The starting design is an antibody Fv set against the head closure knob. Both variable domains meet a highly charged surface formed by the target's strands and loops.

Target sequence: MRYDKKICFVKKSSDPVYNEETGNYDEAEQHREWRSCLISDMGVEMMNFLFGTVESGAKTIALPGSVHIAYDYLEDEEGRRYKAELRQEARHDTIYQVKRLQ

Starting design: VH: EVQLVQSGAEVKKPGESLKISCKGSGYTFTDKQIHWVRQAPGQRLEWMGSIDPEDGGTAYNQKFKDRFVFSLDTSVSTAYLQISSLKAEDTAVYYCARLENLALSYWGQGTTVTVSS VL: DIQMTQSPSSVSASVGDRVTITCSASQGIDDFLNWYQQKPGKAPKLLIYHASTLQSGVPSRFSGSGSGTDFTLTISSLQPEDFATYYCQYSDSTKRTFGGGTKLEIK

The predicted pose of the binder on its target:
Amino acid sequence: MRYDKKICFVKKSSDPVYNEETGNYDEAEQHREWRSCLISDMGVEMMNFLFGTVESGAKTIALPGSVHIAYDYLEDEEGRRYKAELRQEARHDTIYQVKRLQ
Amino acid sequence: EVQLVQSGAEVKKPGESLKISCKGSGYTFTDKQIHWVRQAPGQRLEWMGSIDPEDGGTAYNQKFKDRFVFSLDTSVSTAYLQISSLKAEDTAVYYCARLENLALSYWGQGTTVTVSS
Amino acid sequence: DIQMTQSPSSVSASVGDRVTITCSASQGIDDFLNWYQQKPGKAPKLLIYHASTLQSGVPSRFSGSGSGTDFTLTISSLQPEDFATYYCQYSDSTKRTFGGGTKLEIK
Repeated sequence: MRYDKKICFVKKSSDPVYNEETGNYDEAEQHREWRSCLISDMGVEMMNFLFGTVESGAKTIALPGSVHIAYDYLEDEEGRRYKAELRQEARHDTIYQVKRLQ
Repeated sequence: EVQLVQSGAEVKKPGESLKISCKGSGYTFTDKQIHWVRQAPGQRLEWMGSIDPEDGGTAYNQKFKDRFVFSLDTSVSTAYLQISSLKAEDTAVYYCARLENLALSYWGQGTTVTVSS
Repeated sequence: DIQMTQSPSSVSASVGDRVTITCSASQGIDDFLNWYQQKPGKAPKLLIYHASTLQSGVPSRFSGSGSGTDFTLTISSLQPEDFATYYCQYSDSTKRTFGGGTKLEIK
């Protein structure tokens, strides 16, 4: 199994802060942590289990080892964001079953 | 073959508006984000922001949040950059490019915009 | 914000020479570094992503190395068509910062 992709664990550390100098909200600080992974389309049986239907853009993300990174969402190298619906520990991998965030 | 074809050169006066088009072909247009990059004469490349044809989501470099608007017409596989209230410093070549692997893998030919009185 | 500094700003070399261009980041950026080639009047062309991965269709005389803060682009045997300006770029999902460019002139 080749971990030929990267995935980012994004954790927001605060809410957006109003900046009186600019009159705009500054974006919240983020902790971003990239990991090598394998990304594949989620299987139909898993989609039915999690969503009761086929879910467009749902993915299975496998990372080597045991991964315990805090996050609010995941982001791929295409700039697409995902919410994890299930985290599974396999013998040699950590697996996230994810769907697109809008 | 993957191509991004942009609309032709524009000559404008300060205060006017313009809309640059970027038509993608040779791939499924909704699969890849479109990014906009500016290059003023003799200057470095400058990332402006992006739009995702899958859901219309945008991200802007803070510098370009005011007068620059990204949009789409996915029925014709086209992204647009609209610039309002043009200023002389907007004189530049504007590129669209396709994001892949956190890199801009394919680029449009560029649209030269000249703003002068 | 992360600043990208390229050196030299220009370099002259002969066909067949080995040419090395450097790019430094103001803080660690792991391998989130791309290289582009731009010829006068043309759009940039992606050469390398992930610091060292060659884009499809790019000649093998181009190579990239480095991680953290210091990166290099190497052309192992300069060809006439390699006359161009080369840009490095830091790119993660939220920030994309280009270097100032290195102009490669053929003697």

All structures and binding effects described here are predicted by computation, with no experimental measurement behind them. Residues are numbered sequentially along each chain, rather than by an antibody convention.

The acidic heavy-chain CDR-H2 residues Asp52, Glu54 and Asp55 face target Arg80 and Arg100, while CDR-H1 and CDR-H3 meet the target stretch from Glu77 to Arg80. The light chain covers target Lys6, Arg32 and Trp34. This design is the first running best, and each variant is built from the running best and compared with it.

Heavy-chain Leu102→Ile + light-chain Asp31→Glu reads as a probable loss in predicted affinity. The leucine, in CDR-H3, rests against target Trp34 and Glu77 and shares a backbone hydrogen bond with the latter. The aspartate, in CDR-L1, forms a salt bridge with target Lys6. The variant cannot be placed reliably, so its contacts are unknown, but moving a branch point or lengthening an acid may upset a close fit.

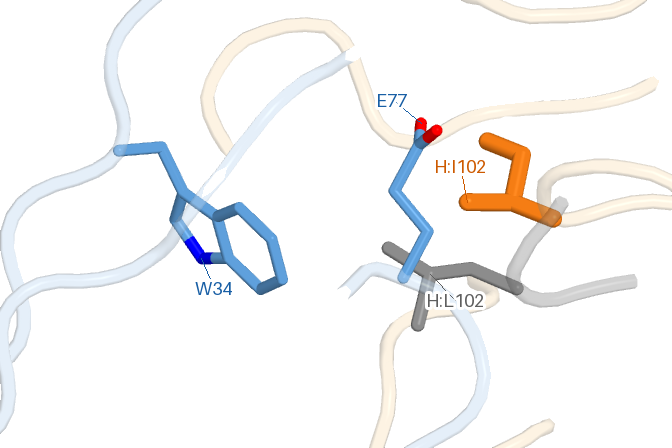
Heavy-chain Leu102→Ile beside target Trp34 and Glu77, with the old side chain gray, the new one orange and target residues blue. Only one of the repeated predictions is pictured each time, with dashes for its possible hydrogen bonds; the text goes by what most predictions agree on, which may be fewer bonds.

Within the binder, heavy-chain Glu100→Phe + light-chain Asp31→Glu decreases the computed affinity. The CDR-H3 glutamate only grazes target Glu78, so a ring there has little direct contact to disturb. Yet no dependable binding geometry emerges, and the fault could lie with the ring or with the longer acid facing target Lys6.

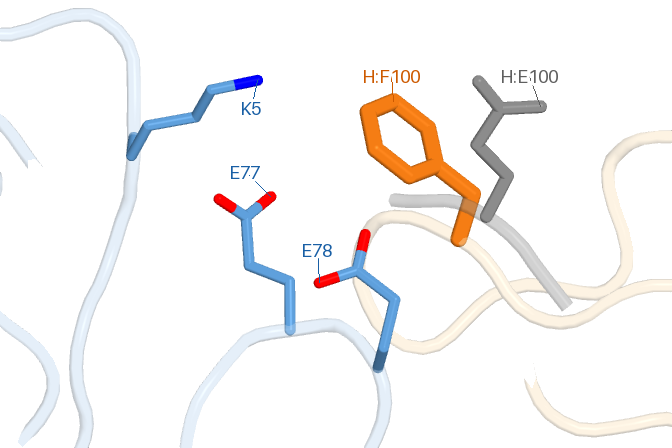
Heavy-chain Glu100→Phe near target Lys5, Glu77 and Glu78.

With heavy-chain Glu54→Asp + light-chain Asp31→Ser, predicted binding moves downward. The glutamate lies along target Arg80 and pairs with both it and Arg100. Aspartate keeps the charge with less reach, while serine gives up the charge that attracts target Lys6. Either could matter, though the variant's placement is too uncertain to tell.

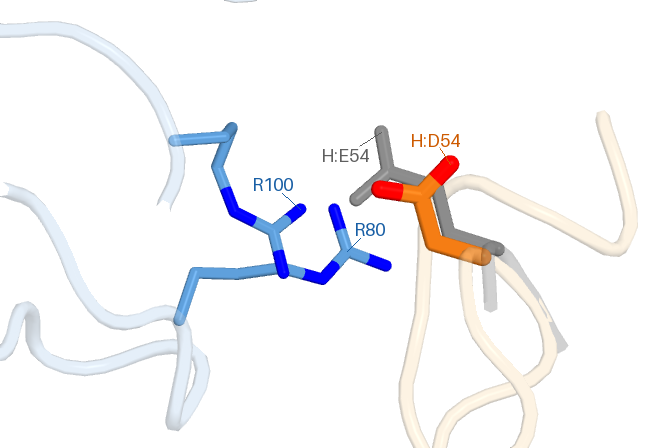
Heavy-chain Glu54→Asp near target Arg80 and Arg100, with the variant laid onto the earlier design's pose.

The heavy-chain Leu99→Arg + light-chain Phe32→Tyr variant shows poorer modelled binding. The CDR-H3 leucine leans on target Glu78, and the CDR-L1 phenylalanine contacts target Lys6 and Trp34. An arginine beside a glutamate looks attractive, but no trustworthy arrangement is found. Both mutations add polar groups where nonpolar side chains were making contact, which may be costly.

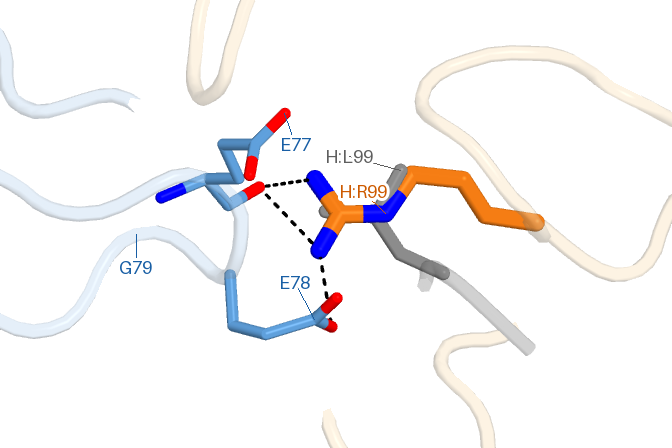
Heavy-chain Leu99→Arg near target Glu77, Glu78 and Gly79.

After heavy-chain Gln33→His + heavy-chain Asp55→Lys, the binder is expected to hold the target more loosely than the running best does. The CDR-H1 glutamine touches target Gly79 and hydrogen-bonds to its backbone, while the aspartate pairs with target Arg100. The new complex is poorly defined. Charge reversal next to an arginine is a plausible cause, as is trading a flexible amide for a ring.

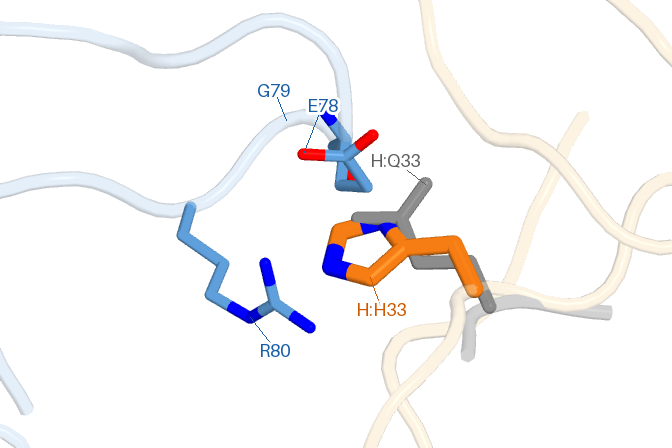
Heavy-chain Gln33→His near target Glu78, Gly79 and Arg80.

The likely result of heavy-chain Asp55→Glu + light-chain His50→Pro is lower predicted affinity. The first mutation preserves the charge facing target Arg100. The second removes a CDR-L2 ring that lies against target Lys6 and hydrogen-bonds to target Glu77. Proline cannot donate that bond and constrains the backbone, but without a credible docked structure the blame remains unassigned.

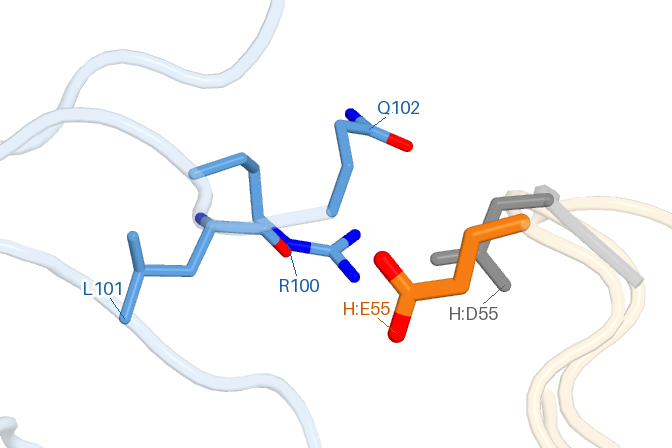
Heavy-chain Asp55→Glu near target Arg100, Leu101 and Gln102, with the variant superposed on the earlier design's pose.

Heavy-chain Leu99→Phe + heavy-chain Leu102→Ala lowers the computed affinity. One mutation adds bulk beside target Glu78, and the other strips away most of the side chain that meets target Trp34 and Glu77. The binder finds no clear seat, suggesting that nonpolar volume cannot simply be shifted along CDR-H3.

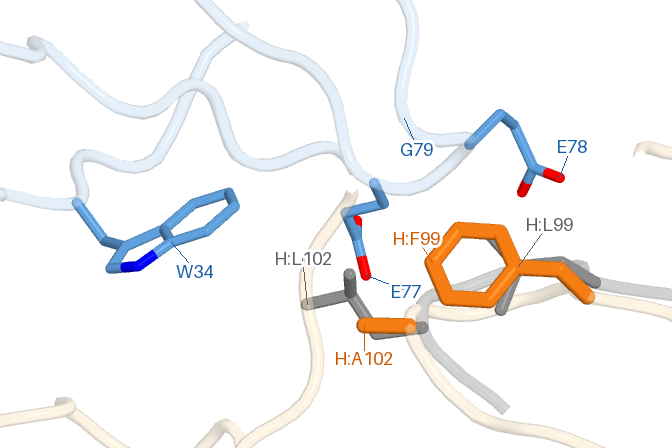
Heavy-chain Leu99→Phe and Leu102→Ala near target Trp34, Glu77, Glu78 and Gly79.

For heavy-chain Gln33→Phe + heavy-chain Glu54→Leu, the predicted direction of binding is down. Neither new side chain can make its predecessor's polar interactions, namely the hydrogen bond to target Gly79 and the salt bridges to target Arg80 and Arg100. The geometry is unresolved, but hydrophobic groups may offer too little in return on so polar a patch.

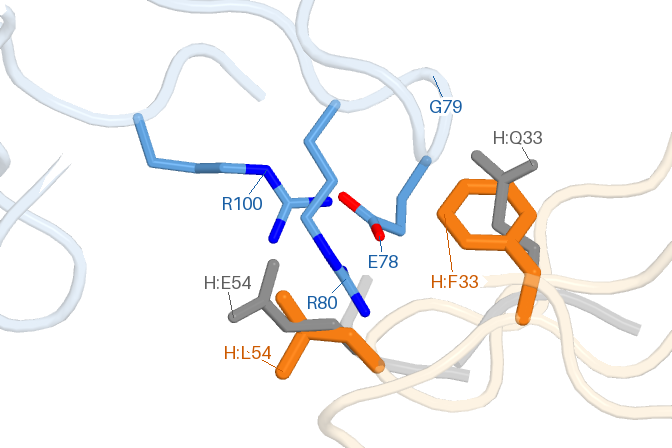
Heavy-chain Gln33→Phe and Glu54→Leu near target Glu78, Gly79, Arg80 and Arg100.

The heavy-chain Leu102→Ala + light-chain His50→Tyr variant is modelled as a weaker binder. Both original residues contact target Glu77, so this pair alters its surroundings from two sides. Tyrosine can donate a hydrogen bond, though from farther out than histidine, and alanine offers target Trp34 little surface. These remain possible explanations, since the variant has no reliable orientation.

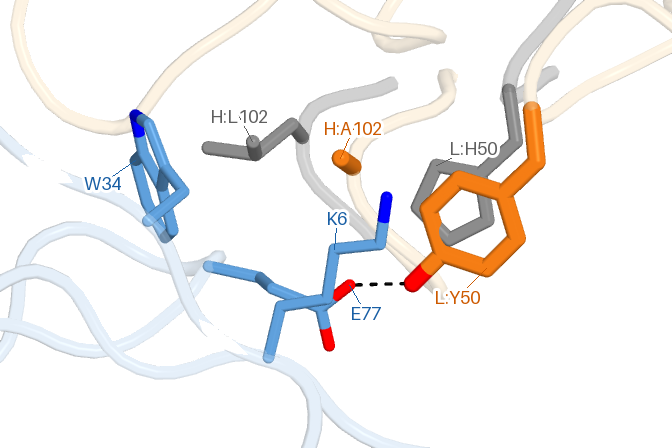
Heavy-chain Leu102→Ala and light-chain His50→Tyr near target Lys6, Trp34 and Glu77.

Carrying light-chain Asp31→Asn + light-chain Phe32→Ala, the binder has a looser predicted grip than the running best. These neighbors supply target Lys6 with a countercharge and a nonpolar surface, and the ring also meets target Trp34. Withdrawing both kinds of support may explain why the complex is left ill defined.

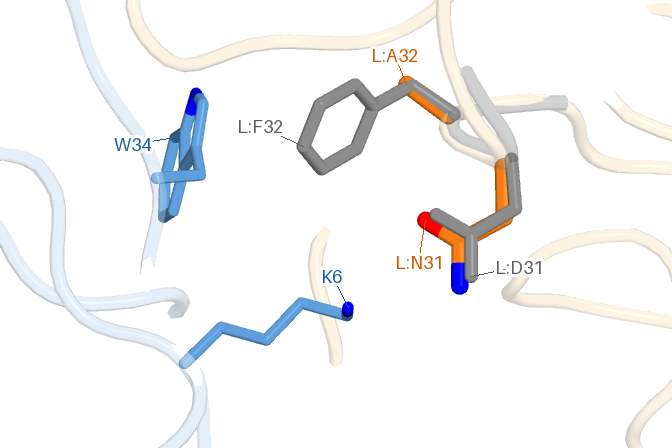
Light-chain Asp31→Asn and Phe32→Ala near target Lys6 and Trp34, with the variant overlaid on the earlier design's pose.

Heavy-chain Asp55→Tyr + light-chain Asp31→Gln probably costs affinity, according to the prediction. The aspartates pair with target Arg100 and Lys6, respectively, and neutral replacements can form neither salt bridge. No convincing placement is obtained, and the starting design remains the running best.

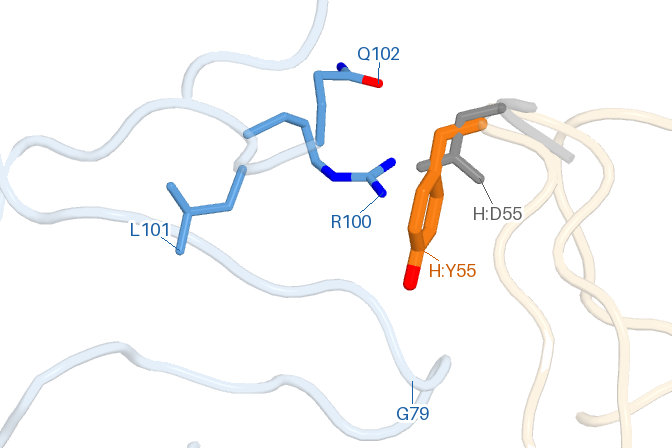
Heavy-chain Asp55→Tyr near target Gly79, Arg100, Leu101 and Gln102, with the variant laid onto the earlier design's pose.

Within the binder, heavy-chain Glu54→His + heavy-chain Asn101→Arg increases the computed affinity. The CDR-H3 asparagine contributed a hydrogen bond from its backbone to target Glu78. Arginine keeps it, adds a salt bridge to target Glu77 and reaches the backbone of target Asp4. Its length and charge appear well suited to this acidic area, although the two mutations are not tested separately. The histidine gives up the glutamate's salt bridges and rests against target Arg100.

There are other costs. Heavy-chain Thr30 and Asp52 lose their bonds to target Arg80, and heavy-chain Lys32 parts from target Glu78 and lies close to the like charge of Arg80. Both mutations are carried forward in the new running best.

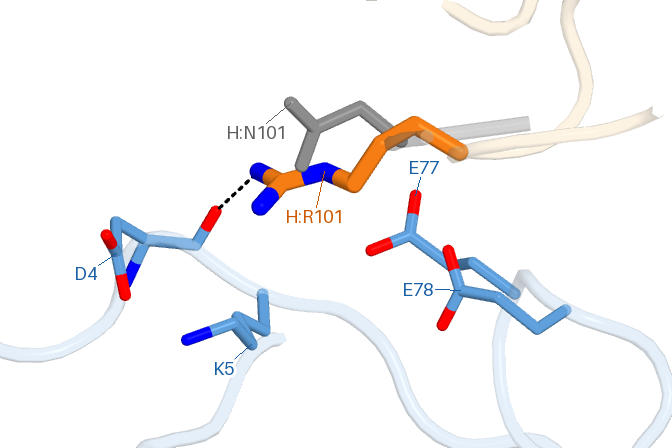
Heavy-chain Asn101→Arg near target Asp4, Lys5, Glu77 and Glu78.

With heavy-chain Lys32→Phe + light-chain Asp30→Glu, predicted binding moves sharply upward. Phenylalanine removes the positive charge near target Arg80 and lays its ring against target Glu78, whose side chain offers carbon surface as well as charge. Heavy-chain Arg101 also gains a salt bridge to target Asp4. Light-chain position 30 has no steady target contact before or after, so relieved repulsion and new packing are the likelier explanation, though unproven. This variant becomes the running best.

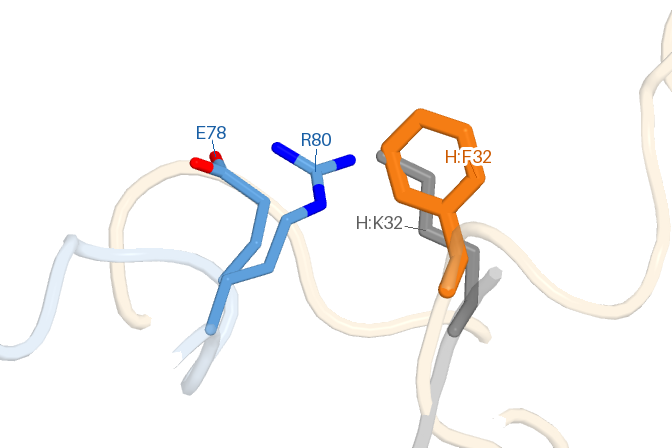
Heavy-chain Lys32→Phe near target Glu78 and Arg80.

The light-chain Phe32→Val + light-chain Ser93→Phe variant shows poorer computed binding. Valine still touches target Trp34 but no longer reaches target Lys6. In CDR-L3, the serine by now hydrogen-bonds to target Arg32 and touches Trp34, whereas phenylalanine only lies against Arg32. Light-chain Asp92 gains bonds to both target residues, and heavy-chain Arg101 settles against target Glu77. However, that arginine loses its salt bridge to target Asp4, and light-chain Thr94 leaves target Arg32. Less cover for target Lys6 may contribute to the net loss.

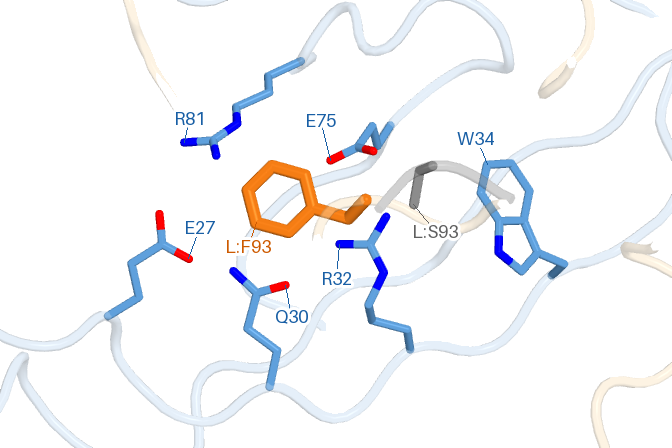
Light-chain Ser93→Phe among target residues including Arg32, Trp34 and Glu75.

After heavy-chain Leu99→Gln + light-chain Asp31→Asn + light-chain Thr94→Ser, the modelled hold is looser than that of the running best. Glutamine keeps the contact with target Glu78 and adds a hydrogen bond to the backbone of target Glu77, while serine still touches target Arg32. Heavy-chain Gln33 and His54 pick up bonds to the backbones of target Gly79 and Leu101, respectively.

The asparagine, however, has only glancing contact with target Lys6, from which light-chain His50 also slips, and heavy-chain Arg101 loses its bonds to target Asp4. The added hydrogen bonds apparently do not repay these losses.

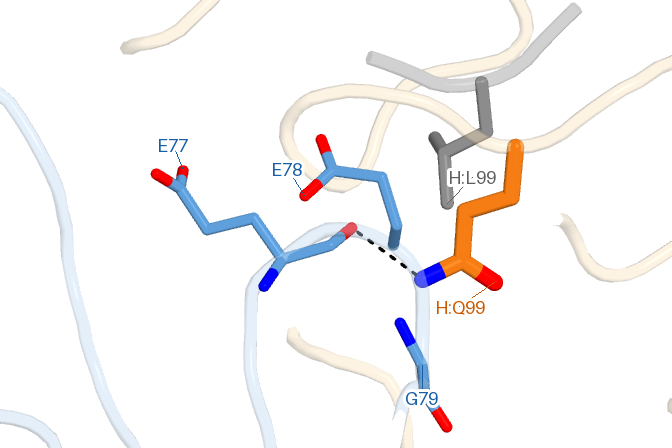
Heavy-chain Leu99→Gln near target Glu77, Glu78 and Gly79.

Heavy-chain Asp31→Glu + light-chain Phe32→Leu + light-chain Ser93→Ala reads as a probable gain in predicted affinity. The longer CDR-H1 acid retains its backbone's hydrogen bond to target Arg80 and now forms salt bridges with both Arg80 and Arg100. Leucine, unlike valine, keeps contact with both target Lys6 and Trp34. Alanine trades the serine's hydrogen bond for simple contact with target Arg32, while light-chain Asp92 pairs with that arginine and both touches and hydrogen-bonds to target Trp34.

The salt bridge from heavy-chain Arg101 to target Asp4 and the contact of light-chain Thr94 with target Arg32 are lost. The valine-containing variant shares those losses and the new light-chain Asp92 bonds, so the difference may lie in the glutamate's reach and the preserved lysine contact. All three mutations enter the running best.

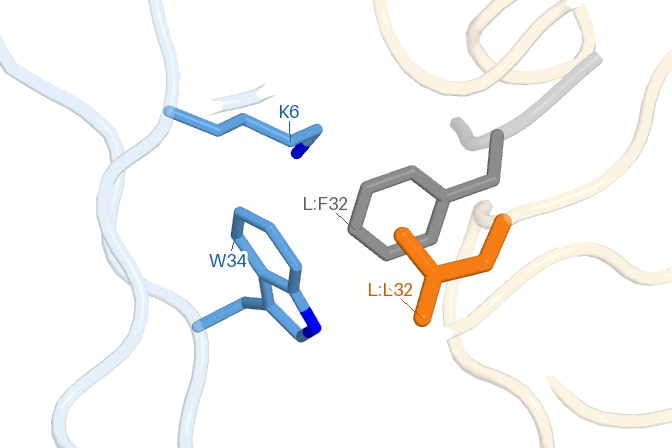
Light-chain Phe32→Leu near target Lys6 and Trp34.

Heavy-chain Phe32→Glu + heavy-chain Leu102→Trp greatly decreases the computed affinity. The glutamate exchanges contact with target Glu78 for a salt bridge to target Arg80. Tryptophan retains the leucine's contacts, extends to target Lys6 and Cys8, and hydrogen-bonds to the backbone of target Asp76. But the binder shifts: heavy-chain Arg101 loses its salt bridge to target Glu77, light-chain Leu32 leaves target Lys6, and light-chain Asp92 no longer pairs with target Arg32. The large indole may win its own contacts by displacing those of its neighbors.

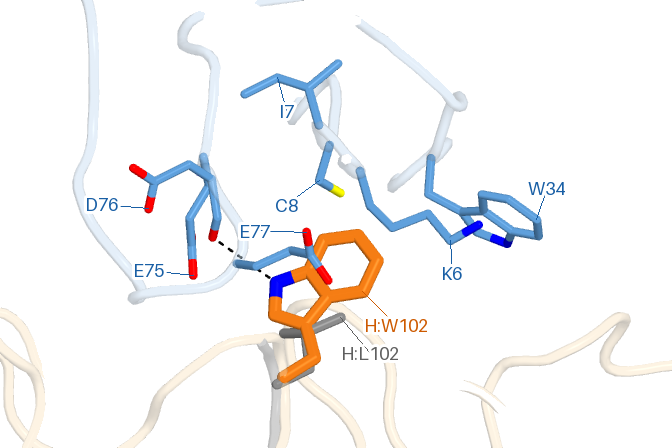
Heavy-chain Leu102→Trp among target residues including Lys6, Cys8, Trp34, Asp76 and Glu77.

For heavy-chain Arg101→Thr + heavy-chain Leu102→Lys + light-chain Asp31→Glu, predicted binding falls steeply. Threonine lacks the reach and charge with which arginine engages target Asp4, Lys5 and Glu77. Lysine puts a charge where leucine met target Trp34, and the acid facing target Lys6 is lengthened. No dependable complex results, so these possible costs cannot be separated.

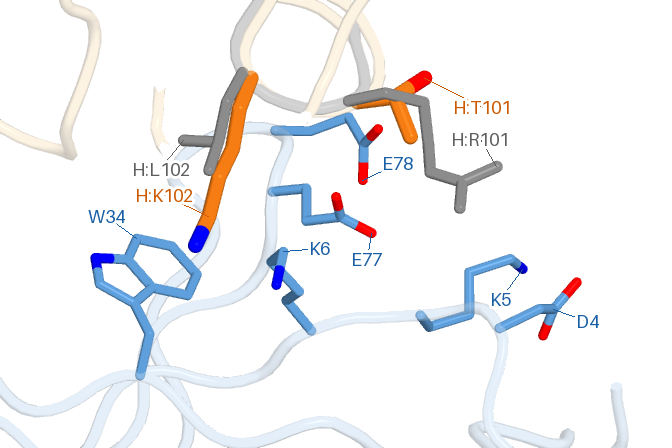
Heavy-chain Arg101→Thr and Leu102→Lys near target Asp4, Lys5, Lys6, Trp34, Glu77 and Glu78, with the variant superposed on the earlier design's pose.

The best design overall carries heavy-chain Asp31→Glu + Lys32→Phe + Glu54→His + Asn101→Arg and light-chain Asp30→Glu + Phe32→Leu + Ser93→Ala. Its interface is modelled with confidence, and its predicted binding is far better than that of the starting design.

Final design: VH: EVQLVQSGAEVKKPGESLKISCKGSGYTFTEFQIHWVRQAPGQRLEWMGSIDPHDGGTAYNQKFKDRFVFSLDTSVSTAYLQISSLKAEDTAVYYCARLERLALSYWGQGTTVTVSS VL: DIQMTQSPSSVSASVGDRVTITCSASQGIEDLLNWYQQKPGKAPKLLIYHASTLQSGVPSRFSGSGSGTDFTLTISSLQPEDFATYYCQYSDATKRTFGGGTKLEIK

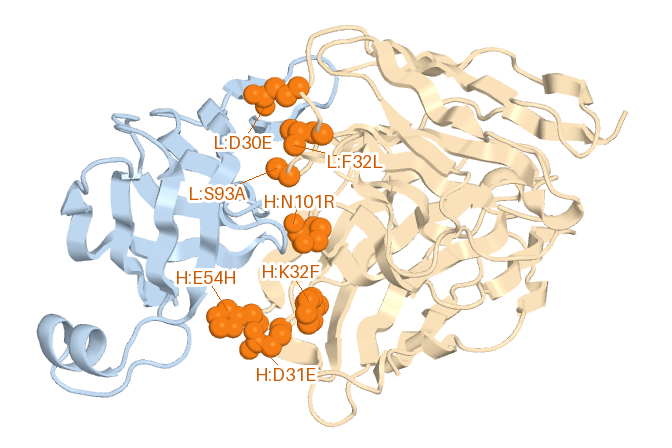
The whole final complex, with the target pale blue, the binder pale orange and side chains that differ from the start as orange spheres.

Because the mutations come in groups, the preferences at individual positions are inferences. Around target Glu77 and Glu78, the predictions favor a long cation at heavy-chain 101, flanked by leucines at heavy-chain 99 and 102, with a neutral ring at heavy-chain 32. For target Arg80 and Arg100, they favor a long acid at heavy-chain 31, and they accept histidine at heavy-chain 54.

At target Lys6, the favored partners are aspartate at light-chain 31, histidine at light-chain 50 and a nonpolar side chain at light-chain 32 long enough to touch target Trp34 as well. Target Arg32 and Trp34 are served by aspartate at light-chain 92, with a small residue beside it at light-chain 93.

The predictions argue against placing a positive charge near target Arg80, uncovering target Lys6, or replacing light-chain Asp31 or heavy-chain Leu102, since every variant that alters either residue fares worse, even with a close chemical relative. They favor charges with the reach to meet their partners and nonpolar side chains that fit without pushing the rest of the interface aside.